Reshaping a helical minibinder against a Paenibacillus cupin

A phenylalanine on a beta strand sits amid the site in question, surrounded by other hydrophobic side chains, with a few polar and charged ones around the rim. The target is a cupin domain-containing protein from Paenibacillus, possibly just one domain of it, and the binder has 83 residues. All structures and outcomes here are model predictions, not experimental results.

Target: MNFKLMDLRNHLNELKEVEKNAYYEFLKVSSMSVGLYKLNKGELDKQKPHTEDEVYFIIEGEASFQNGDTITQISKGDVLFVEAHKDHRFFNITEDLTTLVFFSPAEHANK

Starting binder: QSKEELLRRLRSRLEEAESIVRALERSAEEEEREREGEGESEAAEAEREEFREDQELFMAAFEAYIAILRRQIREVLREIAQQ

Co-folded model of the target and the binder:
């Protein structure tokens, strides 16, 4: 297992040229999956609630984050936990946002 | 599902996450050794620093995830002890 964040960012940037809410899953095991999610300044986050718990770790960017009824301001190094089925979104993105996302269990494993 | 089943799942997640962290540490050590052979130019030094910064972010992200799993395990254990 050999990951370099620079290589993952480069792939995500290429994907972003063709997708608005670009997500690149680079790790999937039975108990979790991990990917990179990118939203540019001013974009609308169209994600829907997931059936998995999620942890975000903010790599770069500045934005507001809604988790249910709670709104927080987020930047590099922040950690966000979202319980399964909770409405959540990034908004008011003032600097291009890149975040790691951990799904537990792997995204879509709870079908 | 029982709390004992939840505990087993959380421990499995933790074990996999810790294994991934060890693999990332080994990969970073290999990359650092390879980059040391590239010399001391300004460009080579900048690339080594960028790699170290990225690796620190990866490790911090996985450590944060692991910390959350450990907290969840402690809570489940506390609930079992209260039964």
């Amino acid at each position: 297992m050999n990951f370099k964040l620079m290589d993952l960012r480069n792939h995500l940037n290429e994907l972003k040229e063709v997708e608005k809410n670009a997500y690149y899953e680079f790790l999937k095991v039975s108990s979790m999956s991990v990917g990179l999610y990118k939203l540019n300044k001013g974009e609308l986050d169209k994600q829907k609630p997931h059936t998995e718990d999620e942890v975000y770790f903010i790599i770069e960017g500045e934005a507001s984050f809604q988790n249910g009824d709670t709104i927080t301001q987020i930047s590099k190094g922040d950690v966000l936990f979202v319980e399964a089925h909770k409405d959540h979104r990034f908004f008011n993105i003032t600097e291009d946002l890149t975040t790691l996302v951990f799904f537990s269990p792997a995204e879509h494993a709870n079908k | 599902q029982s709390k004992e089943e939840l505990l087993r799942r959380l421990r499995s997640r933790l074990e996999e996450a810790e294994s991934i962290v060890r693999a990332l540490e080994r990969s970073a050590e290999e990359e650092e050794r390879e980059r040391e052979g590239e010399g001391e130019s300004e460009a080579a030094e900048a690339e080594r620093e960028e790699f170290r910064e990225d690796q620190e972010l990866f490790m911090a992200a996985f450590e944060a995830y692991i910390a959350i799993l450990r907290r969840q395990i402690r809570e489940v254990l506390r609930e079992i002890a209260q039964q």

That phenylalanine is the target's Phe102. The binder's second helix covers it and the neighboring strands, while the first runs from the target's N-terminus to the loop around Ser31. Mutations are always in the binder, and each step is compared with the current lead, initially the starting design.

The first step puts tyrosine in place of Arg13 on the first helix and phenylalanine in place of Ala60 on the second, giving a far poorer predicted binder. Tyr13 keeps the target's Ser104 but trades Ser31 for Pro105, and Phe60 meets the target's Phe57, as alanine did. The binder shifts and loses a salt bridge to the target's Lys4, so the rings may be hard to accommodate.

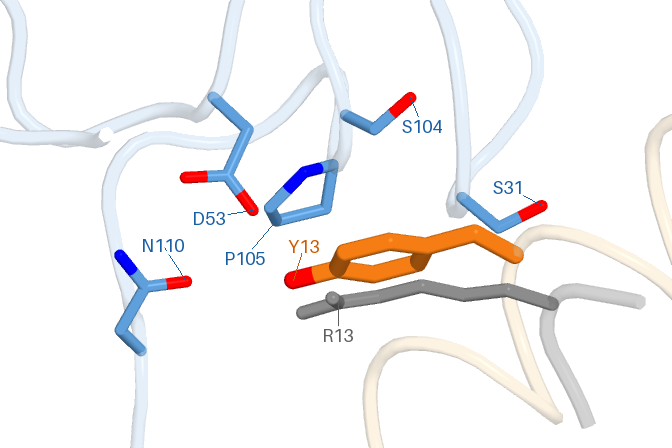
Tyrosine in place of Arg13 near the target's Ser31, Ser104 and Pro105, with the old side chain gray, the new one orange and target residues blue. Throughout, dashed lines are the polar contacts of just the one model drawn; a bond that most other predictions lack is treated as absent in the text.

Tyrosine in place of Ala17 and valine in place of Ile20, both on the first helix, make a much poorer predicted binder. Alanine only grazed the target's Met32, whereas tyrosine rests against it and Phe102. Val20 exchanges the target's Met1 for Phe3. The pose moves, perhaps because the tyrosine wedges the helix out of position.

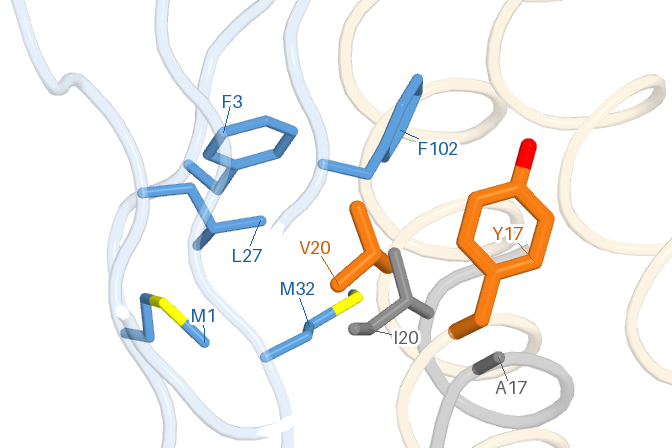
Valine in place of Ile20 and tyrosine in place of Ala17, with the target's Phe3, Leu27, Met32 and Phe102.

With serine in place of Ala61 and aspartate in place of Gln72, the design is a far poorer predicted binder, and it has no reliable placement. Ala61 lay against the target's Phe57 and Phe102, an awkward home for a hydroxyl. Gln72 skimmed the target's Asp53, which could repel an aspartate. Either might be responsible.

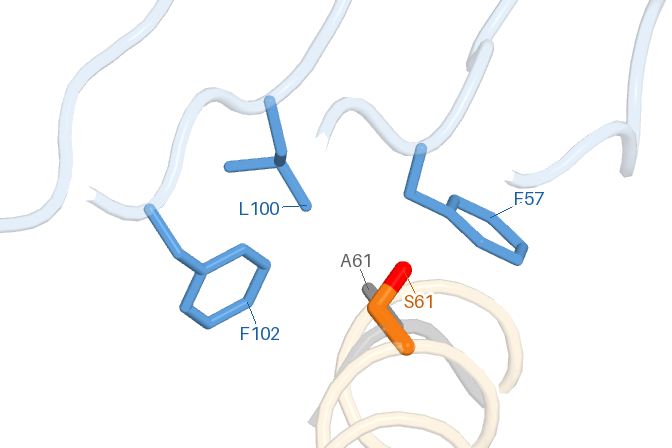
Serine in place of Ala61, overlaid on the lead's pose, by the target's Phe57, Leu100 and Phe102.

Next come isoleucine in place of Ala17 and leucine in place of Phe62, and the result is a much poorer predicted binder. No dependable pose emerges. Phe62 covered the target's Val34 and Phe102, and leucine may fill that space less well, while a branched isoleucine could crowd the target's Met32.

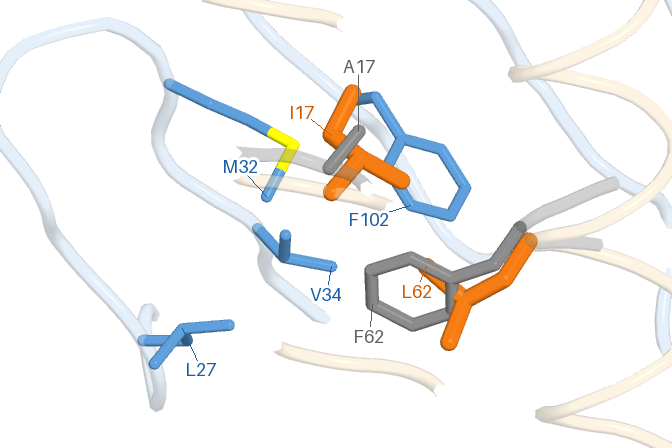
Leucine in place of Phe62 and isoleucine in place of Ala17, with the target's Met32, Val34 and Phe102.

Leucine in place of Ala23, together with valine in place of Tyr65, yields a far poorer predicted binder whose position is uncertain. Ala23 hardly reached the target's Met1, but Tyr65 lay against the target's Met32, Val55 and Phe102 and hydrogen-bonded to Ser104. Valine has neither the reach nor the hydroxyl, making it the likelier cause.

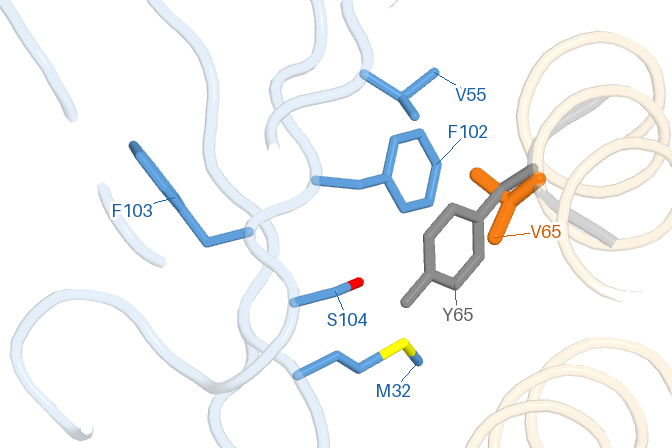
Valine in place of Tyr65, overlaid on the lead's pose, among the target's Met32, Val55, Phe102 and Ser104.

Pairing leucine in place of Phe62 with tyrosine in place of Ile68 produces a much poorer predicted binder, again without a trustworthy pose. Ile68 sat on the target's Val55, where tyrosine may be too bulky. Leu62 has now fared badly with different partners, which casts suspicion on losing that ring.

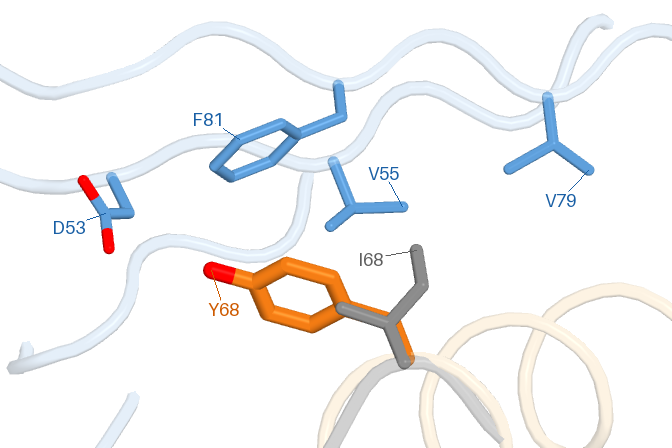
Tyrosine in place of Ile68, near the target's Val55, Val79 and Phe81.

Valine in place of Ala23 and glycine in place of Ala61 give a better predicted binder. Val23 makes real contact with the target's Met1. Gly61 only brushes the target's Phe57 and Phe102, while the binder's Phe62 gains the target's Leu100. Glycine usually costs helix stability, but here it may let the helix settle closer. Both mutations carry forward into the current lead.

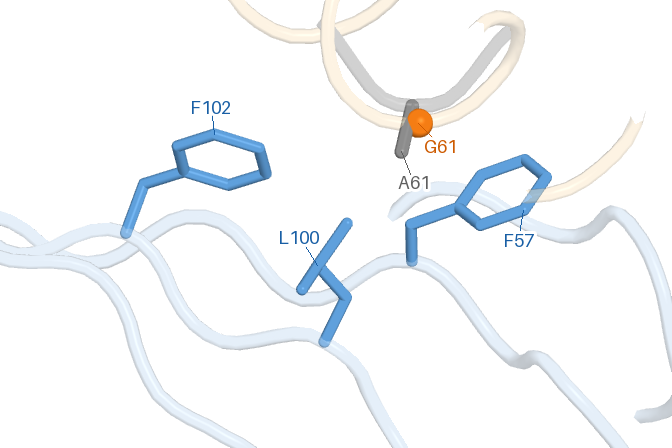
Glycine in place of Ala61, facing the target's Phe57, Leu100 and Phe102.

The following step, alanine in place of Ile20 and isoleucine in place of Leu57, is a better predicted binder. Ala20 largely gives up isoleucine's contacts with the target's Met1, Leu27 and Met32, and Ile57 keeps leucine's partners, the target's Phe57, Ile59 and Lys76. The binder's Ala17, Val23 and Leu24 now engage the target's Met32, Phe3 and Leu5 respectively, although the Lys4 salt bridge goes. Less bulk at 20 plausibly seats the first helix better. Both join the current lead.

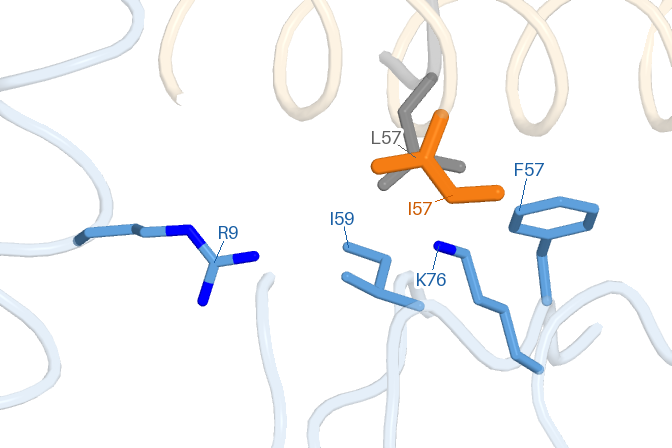
Isoleucine in place of Leu57, beside the target's Phe57, Ile59 and Lys76.

Glutamine in place of Glu16 and phenylalanine in place of Ile68 leave a poorer predicted binder. Gln16 stays on the target's Val29 and adds hydrogen bonds to Ser30 and Ser31, and Phe68 reaches the target's Phe81 as well as Val55. However, the binder's Val23 loses the target's Phe3, and its Ser27 loses a hydrogen bond to the target's Leu5 backbone. The local gains seem to cost fit elsewhere.

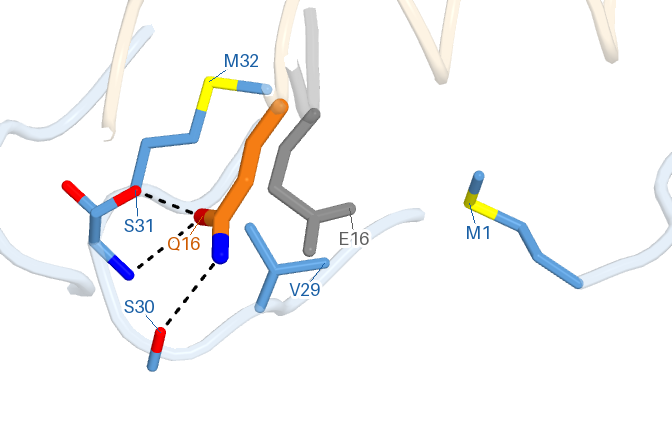
Glutamine in place of Glu16, with the target's Val29, Ser30 and Ser31.

A design with phenylalanine in place of Ala20 and methionine in place of Phe62 is a far poorer predicted binder. Phe62 spanned the target's Phe26, Val34, Leu100 and Phe102, of which methionine retains only Phe102. Phe20 presses on the target's Phe3, Leu27 and Met32, the pose shifts, and Val23 loses its contacts. Overfilling one spot while underfilling another is a plausible explanation.

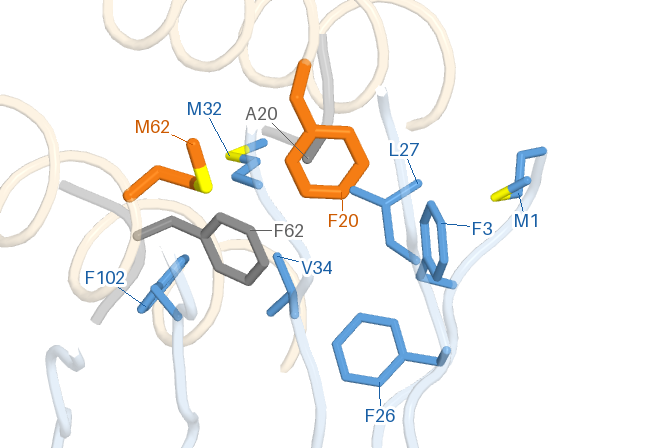
Methionine in place of Phe62 and phenylalanine in place of Ala20, with the target's Phe3, Leu27, Val34 and Phe102.

Tryptophan in place of Ser27 plus isoleucine in place of Tyr65 makes a much poorer predicted binder that cannot be placed with confidence. Tryptophan is unlikely to reproduce little Ser27's hydrogen bond to the target's Leu5 backbone. Isoleucine at 65, like valine, lacks both the ring and the hydroxyl that met the target's Ser104.

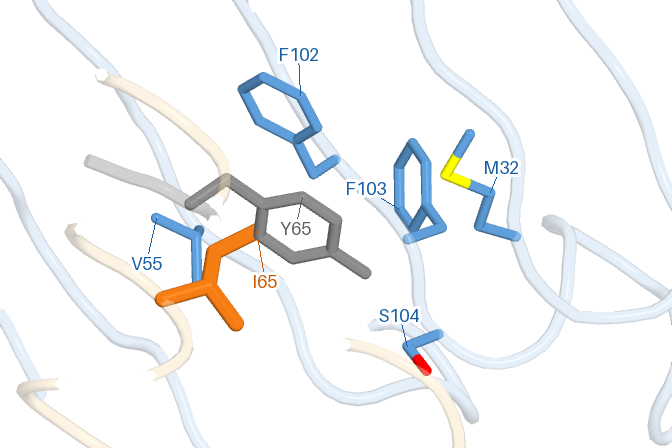
Isoleucine in place of Tyr65, with the target's Met32, Val55, Phe102 and Ser104.

Introducing phenylalanine in place of Leu24 and aspartate in place of Ala64 gives a far poorer predicted binder, with no settled pose. Leu24 fitted against the target's Phe3 and Leu5, where a ring may be too large. Ala64 lay on the target's Phe57, so aspartate would probably bury an unpaired charge.

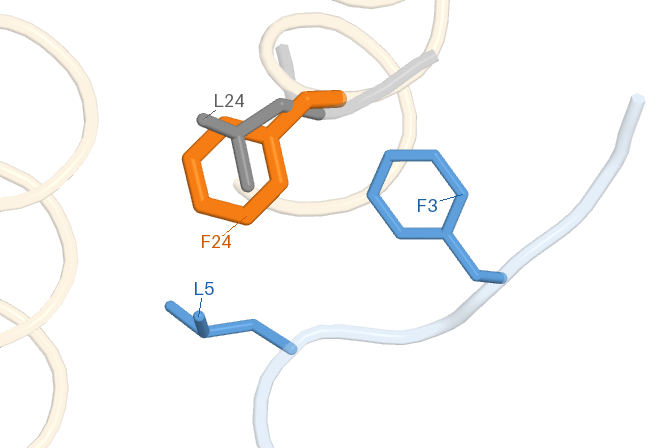
Phenylalanine in place of Leu24, overlaid on the lead's pose, by the target's Phe3 and Leu5.

With histidine in place of Ala17 and asparagine in place of Arg26, the outcome is a much poorer predicted binder and an uncertain pose. Arg26 had no lasting target contact, so suspicion falls on a polar ring crowding the target's Met32, though asparagine could also weaken the helix.

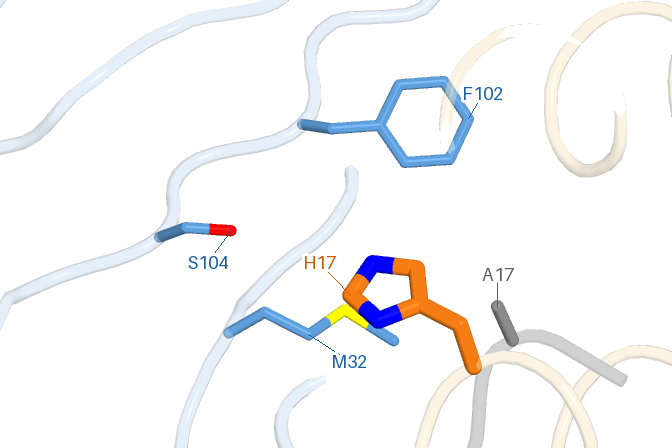
Histidine in place of Ala17, near the target's Met32, Phe102 and Ser104.

Glycine in place of Ala17 and arginine in place of Phe62 amount to a far poorer predicted binder, lacking a credible pose. Glycine removes the methyl group that touched the target's Met32, and arginine brings charge into the hydrophobic patch Phe62 occupied. The arginine looks more disruptive, but the two cannot be separated.

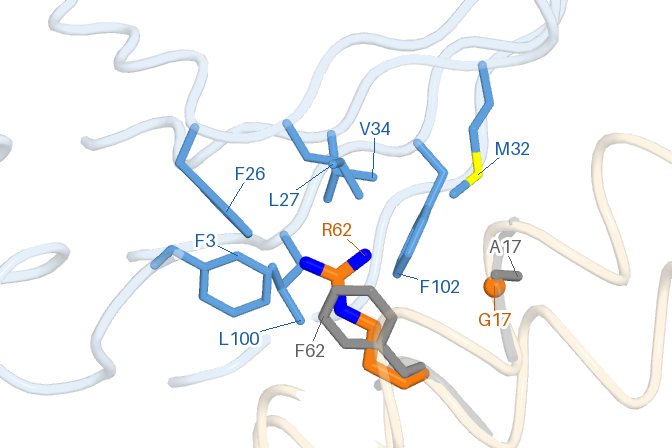
Arginine in place of Phe62 and glycine in place of Ala17, overlaid on the lead's pose, with the target's Met32, Val34, Leu100 and Phe102.

Aspartate in place of Glu16 and serine in place of Glu50 make a better predicted binder. Asp16 keeps the target's Val29 and gains a hydrogen bond to Ser31. Glutamine also bonded there, so any advantage may lie in the shorter reach or retained charge. Position 50, on the second helix, has no steady contact before or after, so contacts cannot explain any part it plays. Both enter the current lead.

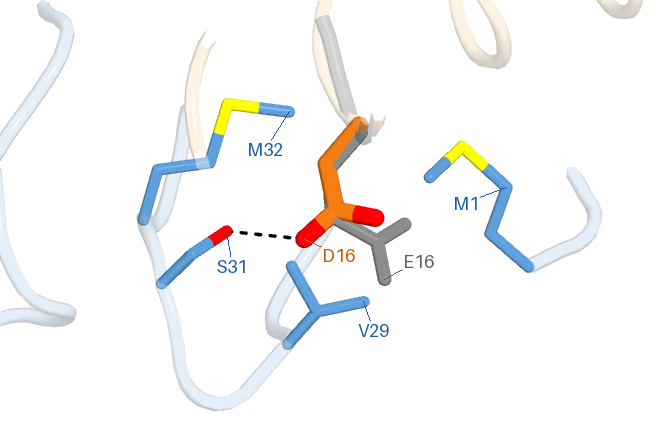
Aspartate in place of Glu16, with the target's Val29 and Ser31.

Arginine in place of Leu6 on the first helix and arginine in place of Glu45 on the second give an essentially unchanged predicted binder. Neither position consistently touches the target, before or after, and the current lead stands.

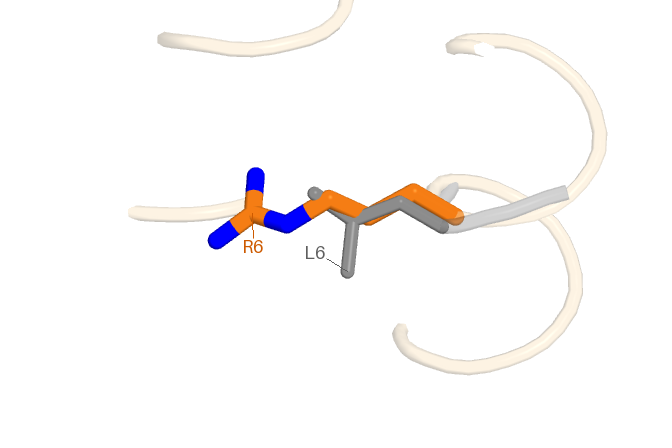
Arginine in place of Leu6, with no target residue close enough to draw.

The best design overall carries Asp16, Ala20, Val23, Ser50, Ile57 and Gly61. It is a far better predicted binder than the start, with a confidently modelled interface.

Final binder: QSKEELLRRLRSRLEDAESAVRVLERSAEEEEREREGEGESEAAEAERESFREDQEIFMAGFEAYIAILRRQIREVLREIAQQ

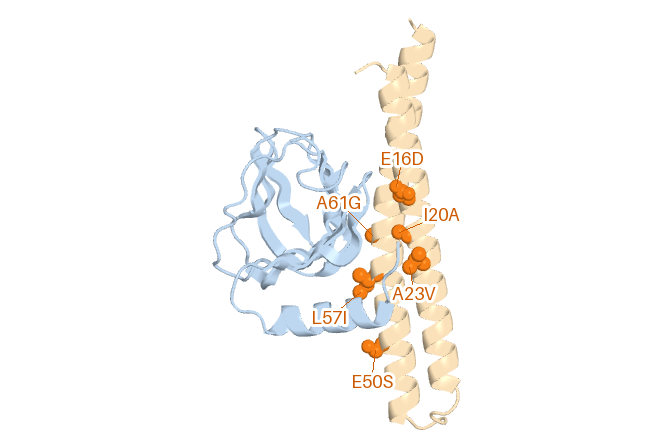
The final complex, target pale blue and binder pale orange, with side chains that differ from the start as orange spheres.

Since every step changed two residues, preferences at single positions are inferences. The predictions favor an aromatic core on the binder's second helix: Phe62 over the target's Phe26, Val34, Leu100 and Phe102, and Tyr65 on Met32, Val55 and Phe102 with its hydroxyl at Ser104. The binder's Phe51 and Phe58, never varied, cover the target's Leu5. Around this core they favor small residues at binder positions 17, 20, 60, 61 and 64, and medium aliphatic ones at 23, 24, 57 and 68. At the rim, the binder's Asp16, Ser27 and Asp54 pair with the target's Ser31, Leu5 backbone and Arg9 respectively.

The predictions argue against giving up the rings at 62 and 65, adding rings where smaller side chains already fit, and putting polar or charged groups against the target's hydrophobic strands. Extra contacts at one position appear worthwhile only if both helices stay seated.